# An antibody Fv against an ArsR-type helix-turn-helix protein

The starting design was an antibody Fv seated on the helices and loops of an HTH arsR-type domain-containing protein from unclassified Candidatus Saccharibacteria.

Target: MGEIQDIFYSLSDNSRLQIVQLLEQYENISVGELADALSLSSAAISQHMRMLEYAGVVRKERHGQRTCYQLQTQNPFIQDVLAIIHNSQIIYG

Starting design: VH: EVQLQQSGAELVRPGALVKLSCKASGFTFTNYTVHWVKQRPEQGLEWIGWILPSINATIYDPRFRGKASITADTSSNTAYLQLSSLTSEDAAVYYCATVRRYLGGRDDYWGQGTTLTVSA VL: DIQMTQSPSSLFASLGGKVTITCKASQDIYKYLAWFQHKPGKGPRLLIHYASRLQPGIPSRFSGSGSGRDYSFSISNLEPEDIATYYCLQDSAGWTFGGGTKLEIK

Co-folded model of the target and the binder:
Amino acid sequence: MGEIQDIFYSLSDNSRLQIVQLLEQYENISVGELADALSLSSAAISQHMRMLEYAGVVRKERHGQRTCYQLQTQNPFIQDVLAIIHNSQIIYG
Amino acid sequence: EVQLQQSGAELVRPGALVKLSCKASGFTFTNYTVHWVKQRPEQGLEWIGWILPSINATIYDPRFRGKASITADTSSNTAYLQLSSLTSEDAAVYYCATVRRYLGGRDDYWGQGTTLTVSA
Amino acid sequence: DIQMTQSPSSLFASLGGKVTITCKASQDIYKYLAWFQHKPGKGPRLLIHYASRLQPGIPSRFSGSGSGRDYSFSISNLEPEDIATYYCLQDSAGWTFGGGTKLEIK
Repeated sequence: MGEIQDIFYSLSDNSRLQIVQLLEQYENISVGELADALSLSSAAISQHMRMLEYAGVVRKERHGQRTCYQLQTQNPFIQDVLAIIHNSQIIYG
Repeated sequence: EVQLQQSGAELVRPGALVKLSCKASGFTFTNYTVHWVKQRPEQGLEWIGWILPSINATIYDPRFRGKASITADTSSNTAYLQLSSLTSEDAAVYYCATVRRYLGGRDDYWGQGTTLTVSA
Repeated sequence: DIQMTQSPSSLFASLGGKVTITCKASQDIYKYLAWFQHKPGKGPRLLIHYASRLQPGIPSRFSGSGSGRDYSFSISNLEPEDIATYYCLQDSAGWTFGGGTKLEIK
């Protein structure tokens, strides 16, 4: 039993928190666009996305030749995590 | 009252640099994407790019790389569009827009536009 | 690079009538299509996003539909305040606007 622990572990990284914030605001963002936006290699983005996917935070979706990811917002816990991230940005930002 | 207030009209020389501003009032734009859009009568609306201020992430349309630079200052709730090496093709009305997505929904706020004129 | 072809470029219509505007994308945009109203001297106003989702406060006489590459937007029971230029926007990969449709009412 580690589903919640897996989610928190997958989000215990600055780049993965930034990815989640981008996914929330830019639906249908691709690995290439994430790499550009965060100034990371496509390989680094892909590794981050595999970790988030394994934890059930995102799911992969193919749009032609584009590999895209979407947040698993049908999971109420993921919605609560997004709210925490959003509120932390309002408070500290 | 929620609004985006853009800076006033600009008249600049070819080859110069200009910095346009877009200030949010009545809301905090930190978690909004801020887009810039160029409008010329014959070209319609052209997307320049966006910034997500909370993480300082930017994406540009390839046609505007090297021409445009988008920045934001979260402490003053203001976003900026810098245009370099100005030519007559840069003369346009420039809009800023803040977009925030919710589960199943979307908020857009648009500025009034800033007219940029380029003349010798 | 996604291209958007919007038709027609202009329309004349009567009060109380109905108009339909179409946009065709150069590739599948997976319903990431929005419709905007733009009046002179003001910024664009979002009417519909994700092809068919009406924004809060927008009258139900505005509607949108479509999927894949083909999308349409309709205004029924036309009113004088509907005089404007209308744009589609794809936001599947960057933003691309259609060429616009100028609506005039007689």

Numbering runs sequentially along each chain, not by an antibody scheme. Binder residues carry a VH or VL label, and unlabelled residues belong to the target. All structures and binding outcomes here are predictions, with no experimental measurements behind them.

VH Trp50, VH Leu52 and VH Ile55 covered Leu22 on a target helix. Just beyond it, VH Arg101 gripped Gln25, while VH Trp50 and VH Ile59 lay against Tyr26. VH Asn31 rested on His86 and Gln89, and VH Arg65 formed a salt bridge with Asp36. VL Tyr32 covered Glu27 and Asn28, and VL Tyr30 reached His63.

Each candidate was made from, and compared with, the best design so far, called the parent.

## Around the target's Gln25 and Tyr26

Candidate 1 combined VH L52A, VH I59W and VL D91K, and its predicted grip on the target was looser than before. VH Ala52 was too short to keep the leucine's packing on Gln21 and Leu22. VH Trp59 only grazed Glu33 and Asp36, where isoleucine had fitted against Tyr26, Glu33 and Ala37. VL Lys91 gained a backbone hydrogen bond to Asn28, but VL Ser92 lost its bonds there. Poorer packing probably outweighed the gains, and the starting design remained the parent.

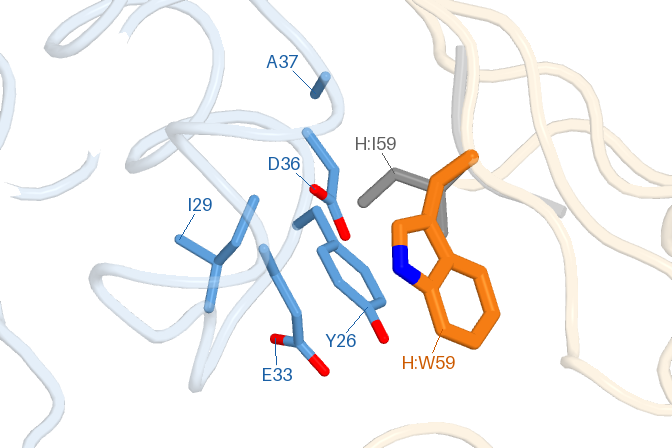
VH I59W beside the target's Tyr26, Glu33, Asp36 and Ala37, with the old side chain in gray, the new one in orange and target residues in blue. Dashes in these pictures mark polar contacts in a single prediction; some don't hold up in repeat predictions, and the text doesn't count them.

With VH F29D, VH R101N and VL G94K in place in candidate 2, predicted binding rose sharply. VH Asn101, in CDR-H3, kept the arginine's side-chain hydrogen bond to the Gln25 backbone but gave up Glu27. VH Asp29 came lightly against Ile90, and VL Lys94 traded a backbone bond to Tyr26 for a loose approach to acidic Glu33 and Asp36. Meanwhile, VH Thr33 and VH His35 both gained hydrogen bonds to Tyr26. Better seating of that tyrosine may explain the gain, though no single mutation could be credited. All three were carried forward.

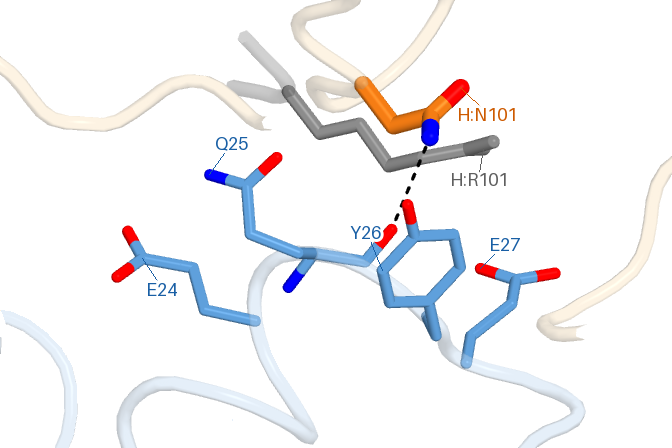
VH R101N beside the target's Glu24, Gln25, Tyr26 and Glu27.

## CDR-H1, CDR-H2 and their neighbors

Candidate 3 carried VH T28R, VH N31D, VH S54I and VL Y30F, and its predicted affinity fell far below the parent's. It could not be placed reliably on the target, so only the old contacts offered clues. VH Asn31 had hydrogen-bonded to Gln25 and His86, and aspartate lacks the amide's ability to donate such bonds. VL Phe30 also lacked the hydroxyl with which tyrosine had reached the Gly64 backbone.

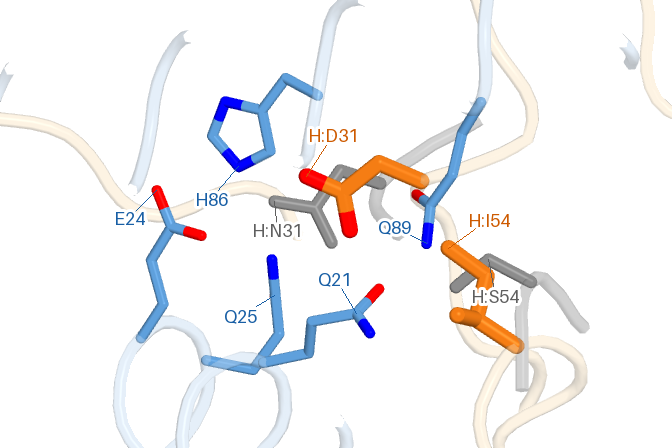
VH N31D and VH S54I laid onto the parent's pose, near the target's Gln21, Gln25, His86 and Gln89.

With VH N31D, VH S54G, VL Y30M and VL Y32D, candidate 4 was predicted to engage the target far less well than the parent. The Fv shifted to a different pose, with VH Asp31 against Ala43 and Gln47. Removing both CDR-L1 rings gave up the packing on His63, Glu27 and Asn28, which may have helped dislodge it. VL Asp32 found a salt bridge with Lys60, but also sat near the like-charged Glu53.

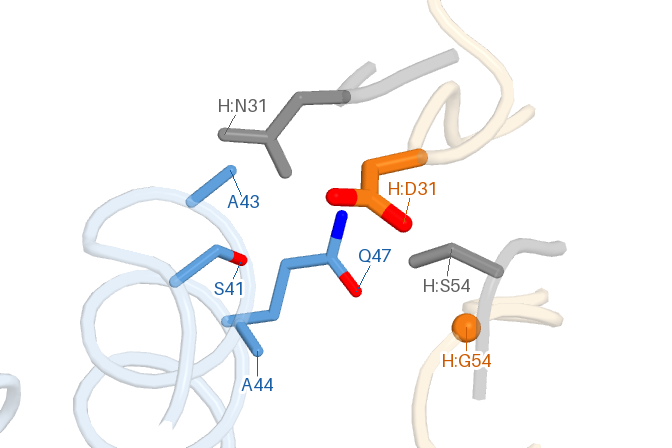
VH N31D and VH S54G near the target's Ala43, Ala44 and Gln47, with the parent laid onto the new pose.

Candidate 5 introduced VH W50Y, VH I55W, VH N101S and VL S92F, and its modelled grip was much looser than before. No dependable pose emerged. In the parent, VH Trp50 bridged Leu22 and Tyr26, and VH Ile55 fitted against Gln18 and Leu22. Shrinking one while enlarging the other plausibly spoiled this hydrophobic patch, and VH Ser101 may have been too short to hold Gln25.

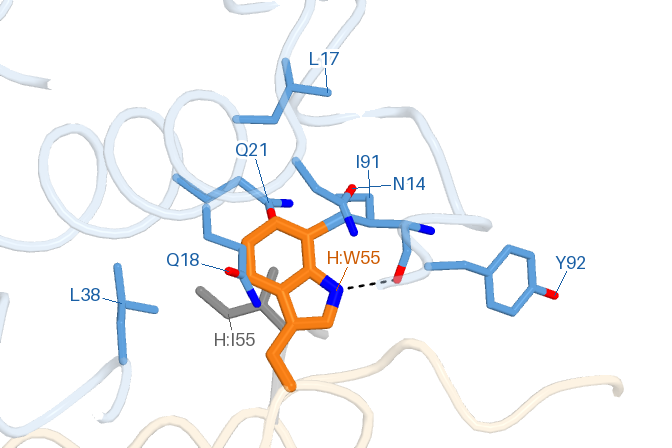
VH I55W among the target's Leu17, Gln18, Gln21 and Leu38.

With VH N31D, VH S54E and VH I55V in candidate 6, computed binding dropped steeply, again without a trustworthy pose. The mutations brought two negative charges to a face that includes Glu24, and trimmed a side chain covering Leu22. VH N31D had now appeared in three large losses. That made it suspect, but it always came with a change at VH Ser54, so the two could not be separated.

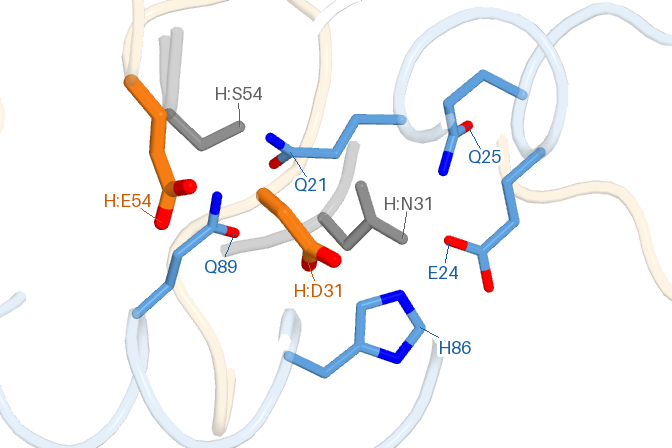
VH N31D and VH S54E laid onto the parent's pose, near the target's Gln21, Glu24, Gln25, His86 and Gln89.

Candidate 7 carried VH H35F, VH S54Y and VH N101D, and its expected affinity decreased greatly relative to the parent. Phenylalanine could not reproduce the hydrogen bond from VH His35 to Tyr26, and aspartate could not donate the one from VH Asn101 to the Gln25 backbone. Losing these neighboring anchors probably let the Fv move to its different pose, where VH Tyr54 lay against Ala43 and Gln47.

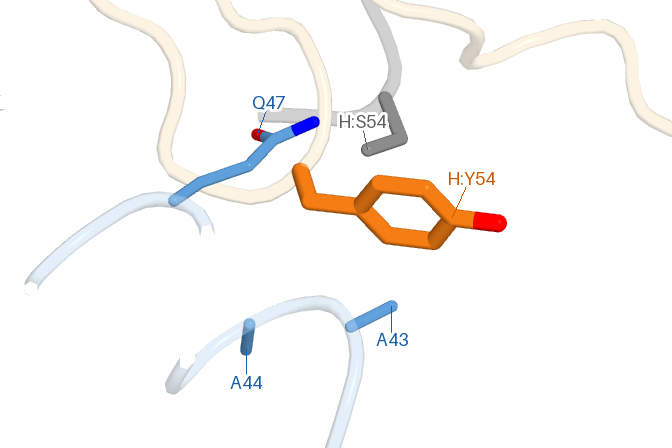
VH S54Y near the target's Ala43, Ala44 and Gln47, with the parent laid onto the new pose.

With VH W50K, VH T58P, VH R100L and VL Y32V, candidate 8 was predicted to engage the target much worse than the parent, and its placement was uncertain. Lysine put a charge where VH Trp50 had covered Leu22 and Tyr26. Proline, which has no backbone NH, may have broken the main-chain bond between VH Thr58 and Ala37. Valine offered neither the ring nor the hydroxyl that VL Tyr32 had used at Glu27 and Asn28.

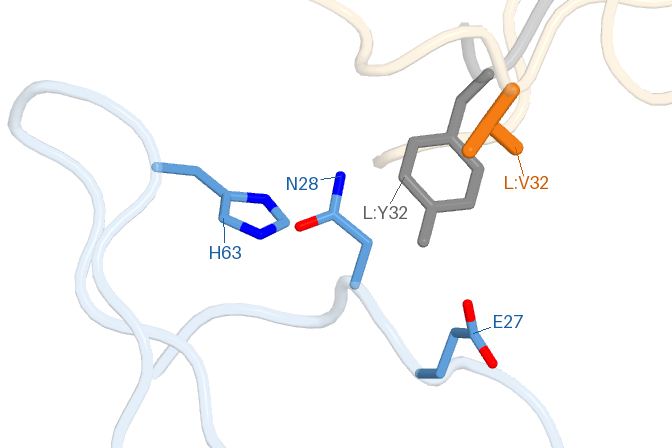
VL Y32V laid onto the parent's pose, near the target's Glu27, Asn28 and His63.

Candidate 9 changed only VH L52Y, and its predicted grip was tighter than before. In the parent, the leucine packed against Leu22 alone. Tyrosine covered Gln21 as well, and the backbone of VH Val99 gained a hydrogen bond to Gln25. A broad ring with a polar tip seemed to suit this mix of leucine and glutamine surface. The gain belonged to this one mutation, which was carried forward.

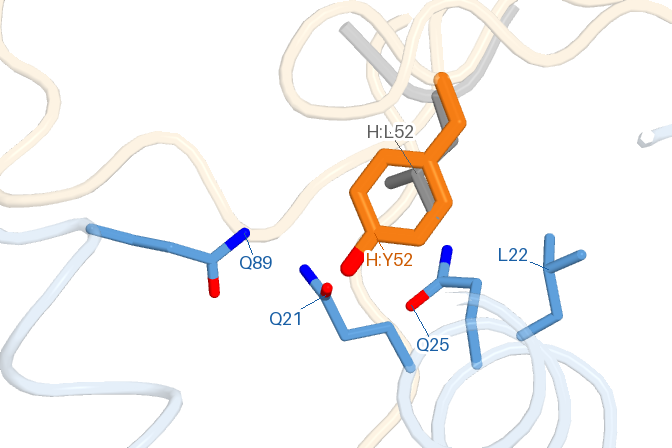
VH L52Y beside the target's Gln21, Leu22, Gln25 and Gln89.

## CDR-H3 and the surrounding loops

With VH T58I, VH V99R, VH R100Q and VH D107R in candidate 10, predicted binding rose. VH Arg99 reached the Gln25 backbone with its side chain and packed against Tyr26, which valine had not done. VH Asn101 moved its side-chain bond to the backbone of Glu24, and VH His35 added packing on Tyr26. VH Ile58 kept the main-chain bond to Ala37, VH Gln100 still only brushed Gln25, and VH Arg107 made no lasting contact. The contacts pointed toward VH Arg99, and all four mutations entered the new parent.

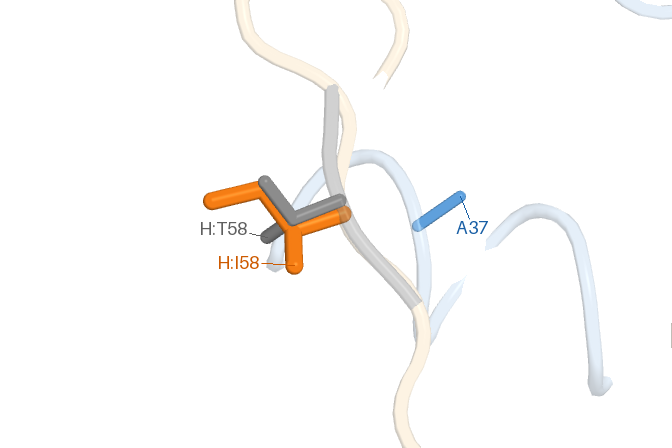
VH T58I beside the target's Ala37.

Candidate 11 carried VH F27A, VH R99H and VL S92T, and its computed affinity roughly matched the parent's. VH His99 bonded to the Gln25 backbone and packed on Tyr26 just as arginine had, suggesting that a donor with some bulk mattered more than a full positive charge. VH Ala27 stayed at the fringe near Ile91, and VL Thr92 added packing on Asn28. The parent was kept.

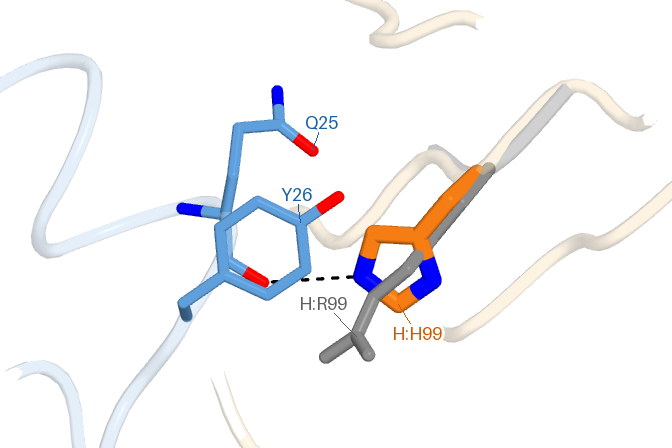
VH R99H beside the target's Gln25 and Tyr26.

With the lone reversion VH R99V, candidate 12 was predicted to engage the target less well than the parent. Valine bonded to Gln25 only through its own backbone and no longer packed on Tyr26. VH Asn31 also lost contacts with Gln25 and His86, and VH Asn101 slipped back from the Glu24 backbone to that of Gln25. This isolated the value of VH Arg99, which appeared to position its neighbors as well, and it stayed.

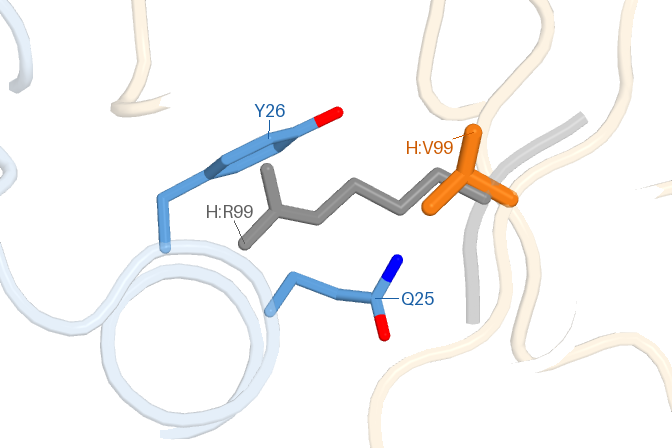
VH R99V beside the target's Gln25 and Tyr26.

Candidate 13 combined VH S54N, VH N101H and VL D91L, and its modelled grip was far looser than before. VH His101 stayed on Gln25 but lost the bond to the Glu24 backbone, and VH Asn54 lost the serine's bond to Gln89. CDR-H1 also gave up the main-chain pairing of VH Thr28 with Ile91 and VH Thr30 with Gln89. New salt bridges to Glu27, and a backbone bond from VL Leu91 to Asn28, apparently did not compensate.

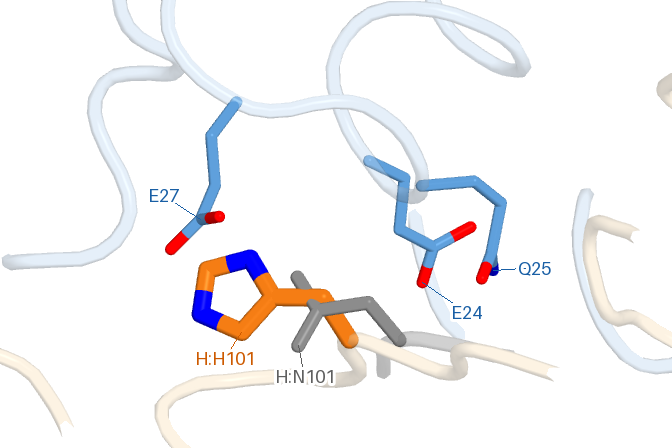
VH N101H beside the target's Glu24, Gln25 and Glu27.

With VH D29I, VH T30I, VH Y52L and VH N101R in candidate 14, expected binding fell sharply. VH Arg101 kept the asparagine's contacts and added a salt bridge to Glu27, but VH Leu52 lacked the tyrosine's reach to Gln25. VH Ile29 lost the aspartate's light contacts with the target's C-terminal stretch. VH Ile30 packed there, yet its main-chain bond and that of VH Thr28 disappeared, so a displaced CDR-H1 probably contributed.

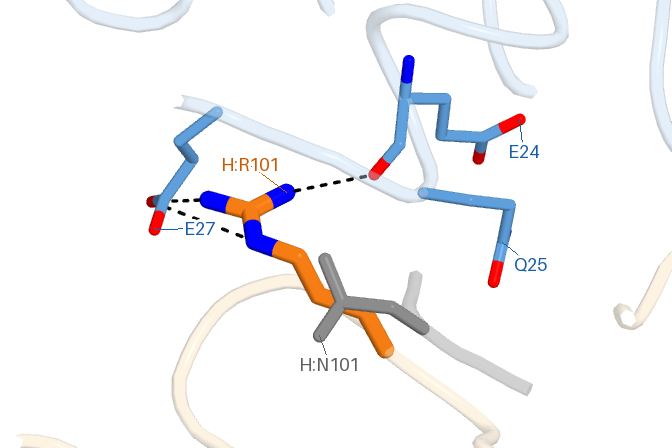
VH N101R of candidate 14 beside the target's Glu24, Gln25 and Glu27.

Candidate 15 carried VH T30I, VH Y52L, VH I58T and VH N101R, and its predicted affinity decreased relative to the parent. VH Arg101 again paired with Glu27, but VH Leu52 packed only on Leu22 and VH Thr58 lost the main-chain bond to Ala37. With VH Asp29 retained, VH Ile30 kept its backbone bond to Gln89. The milder loss hinted that the aspartate supported CDR-H1, although this candidate and the previous one also differed at VH position 58.

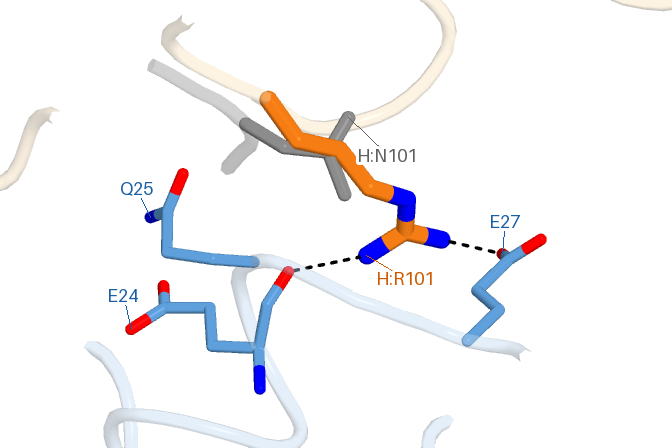
VH N101R of candidate 15 beside the target's Glu24, Gln25 and Glu27.

## The whole interface

Candidate 10 was the best design overall, with a confidently modelled interface and predicted binding far stronger than at the start. It carried VH F29D, L52Y, T58I, V99R, R100Q, R101N and D107R, together with VL G94K.

Final design: VH: EVQLQQSGAELVRPGALVKLSCKASGFTDTNYTVHWVKQRPEQGLEWIGWIYPSINAIIYDPRFRGKASITADTSSNTAYLQLSSLTSEDAAVYYCATRQNYLGGRRDYWGQGTTLTVSA VL: DIQMTQSPSSLFASLGGKVTITCKASQDIYKYLAWFQHKPGKGPRLLIHYASRLQPGIPSRFSGSGSGRDYSFSISNLEPEDIATYYCLQDSAKWTFGGGTKLEIK

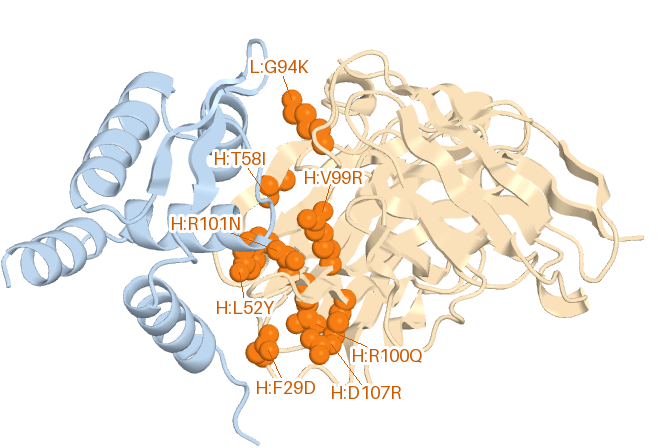
The final complex, with the target in pale blue, the binder in pale orange and side chains that differ from the start as orange spheres.

The predictions favored an interface centered on the target's Glu24, Gln25 and Tyr26. The backbone there was best served by hydrogen-bond donors: arginine or histidine rather than valine at VH 99, and asparagine at VH 101. Tyr26 was held by polar VH Thr33 and VH His35 and by the ring of VH Trp50. Next door, Leu22 suited hydrophobic cover from VH Trp50, VH Ile55 and especially tyrosine at VH 52.

At the edges, the favored designs kept VH Asn31 and a small VH Ser54 near His86 and Gln89, main-chain pairing from CDR-H1 and VH 58, and both CDR-L1 tyrosines. The predictions argued against small side chains at VH 52 and, less certainly because the mutations came in groups, against acids at VH 31 or VH 101, replacing VH Trp50 or VH Ser54, and trading backbone hydrogen bonds for salt bridges to Glu27.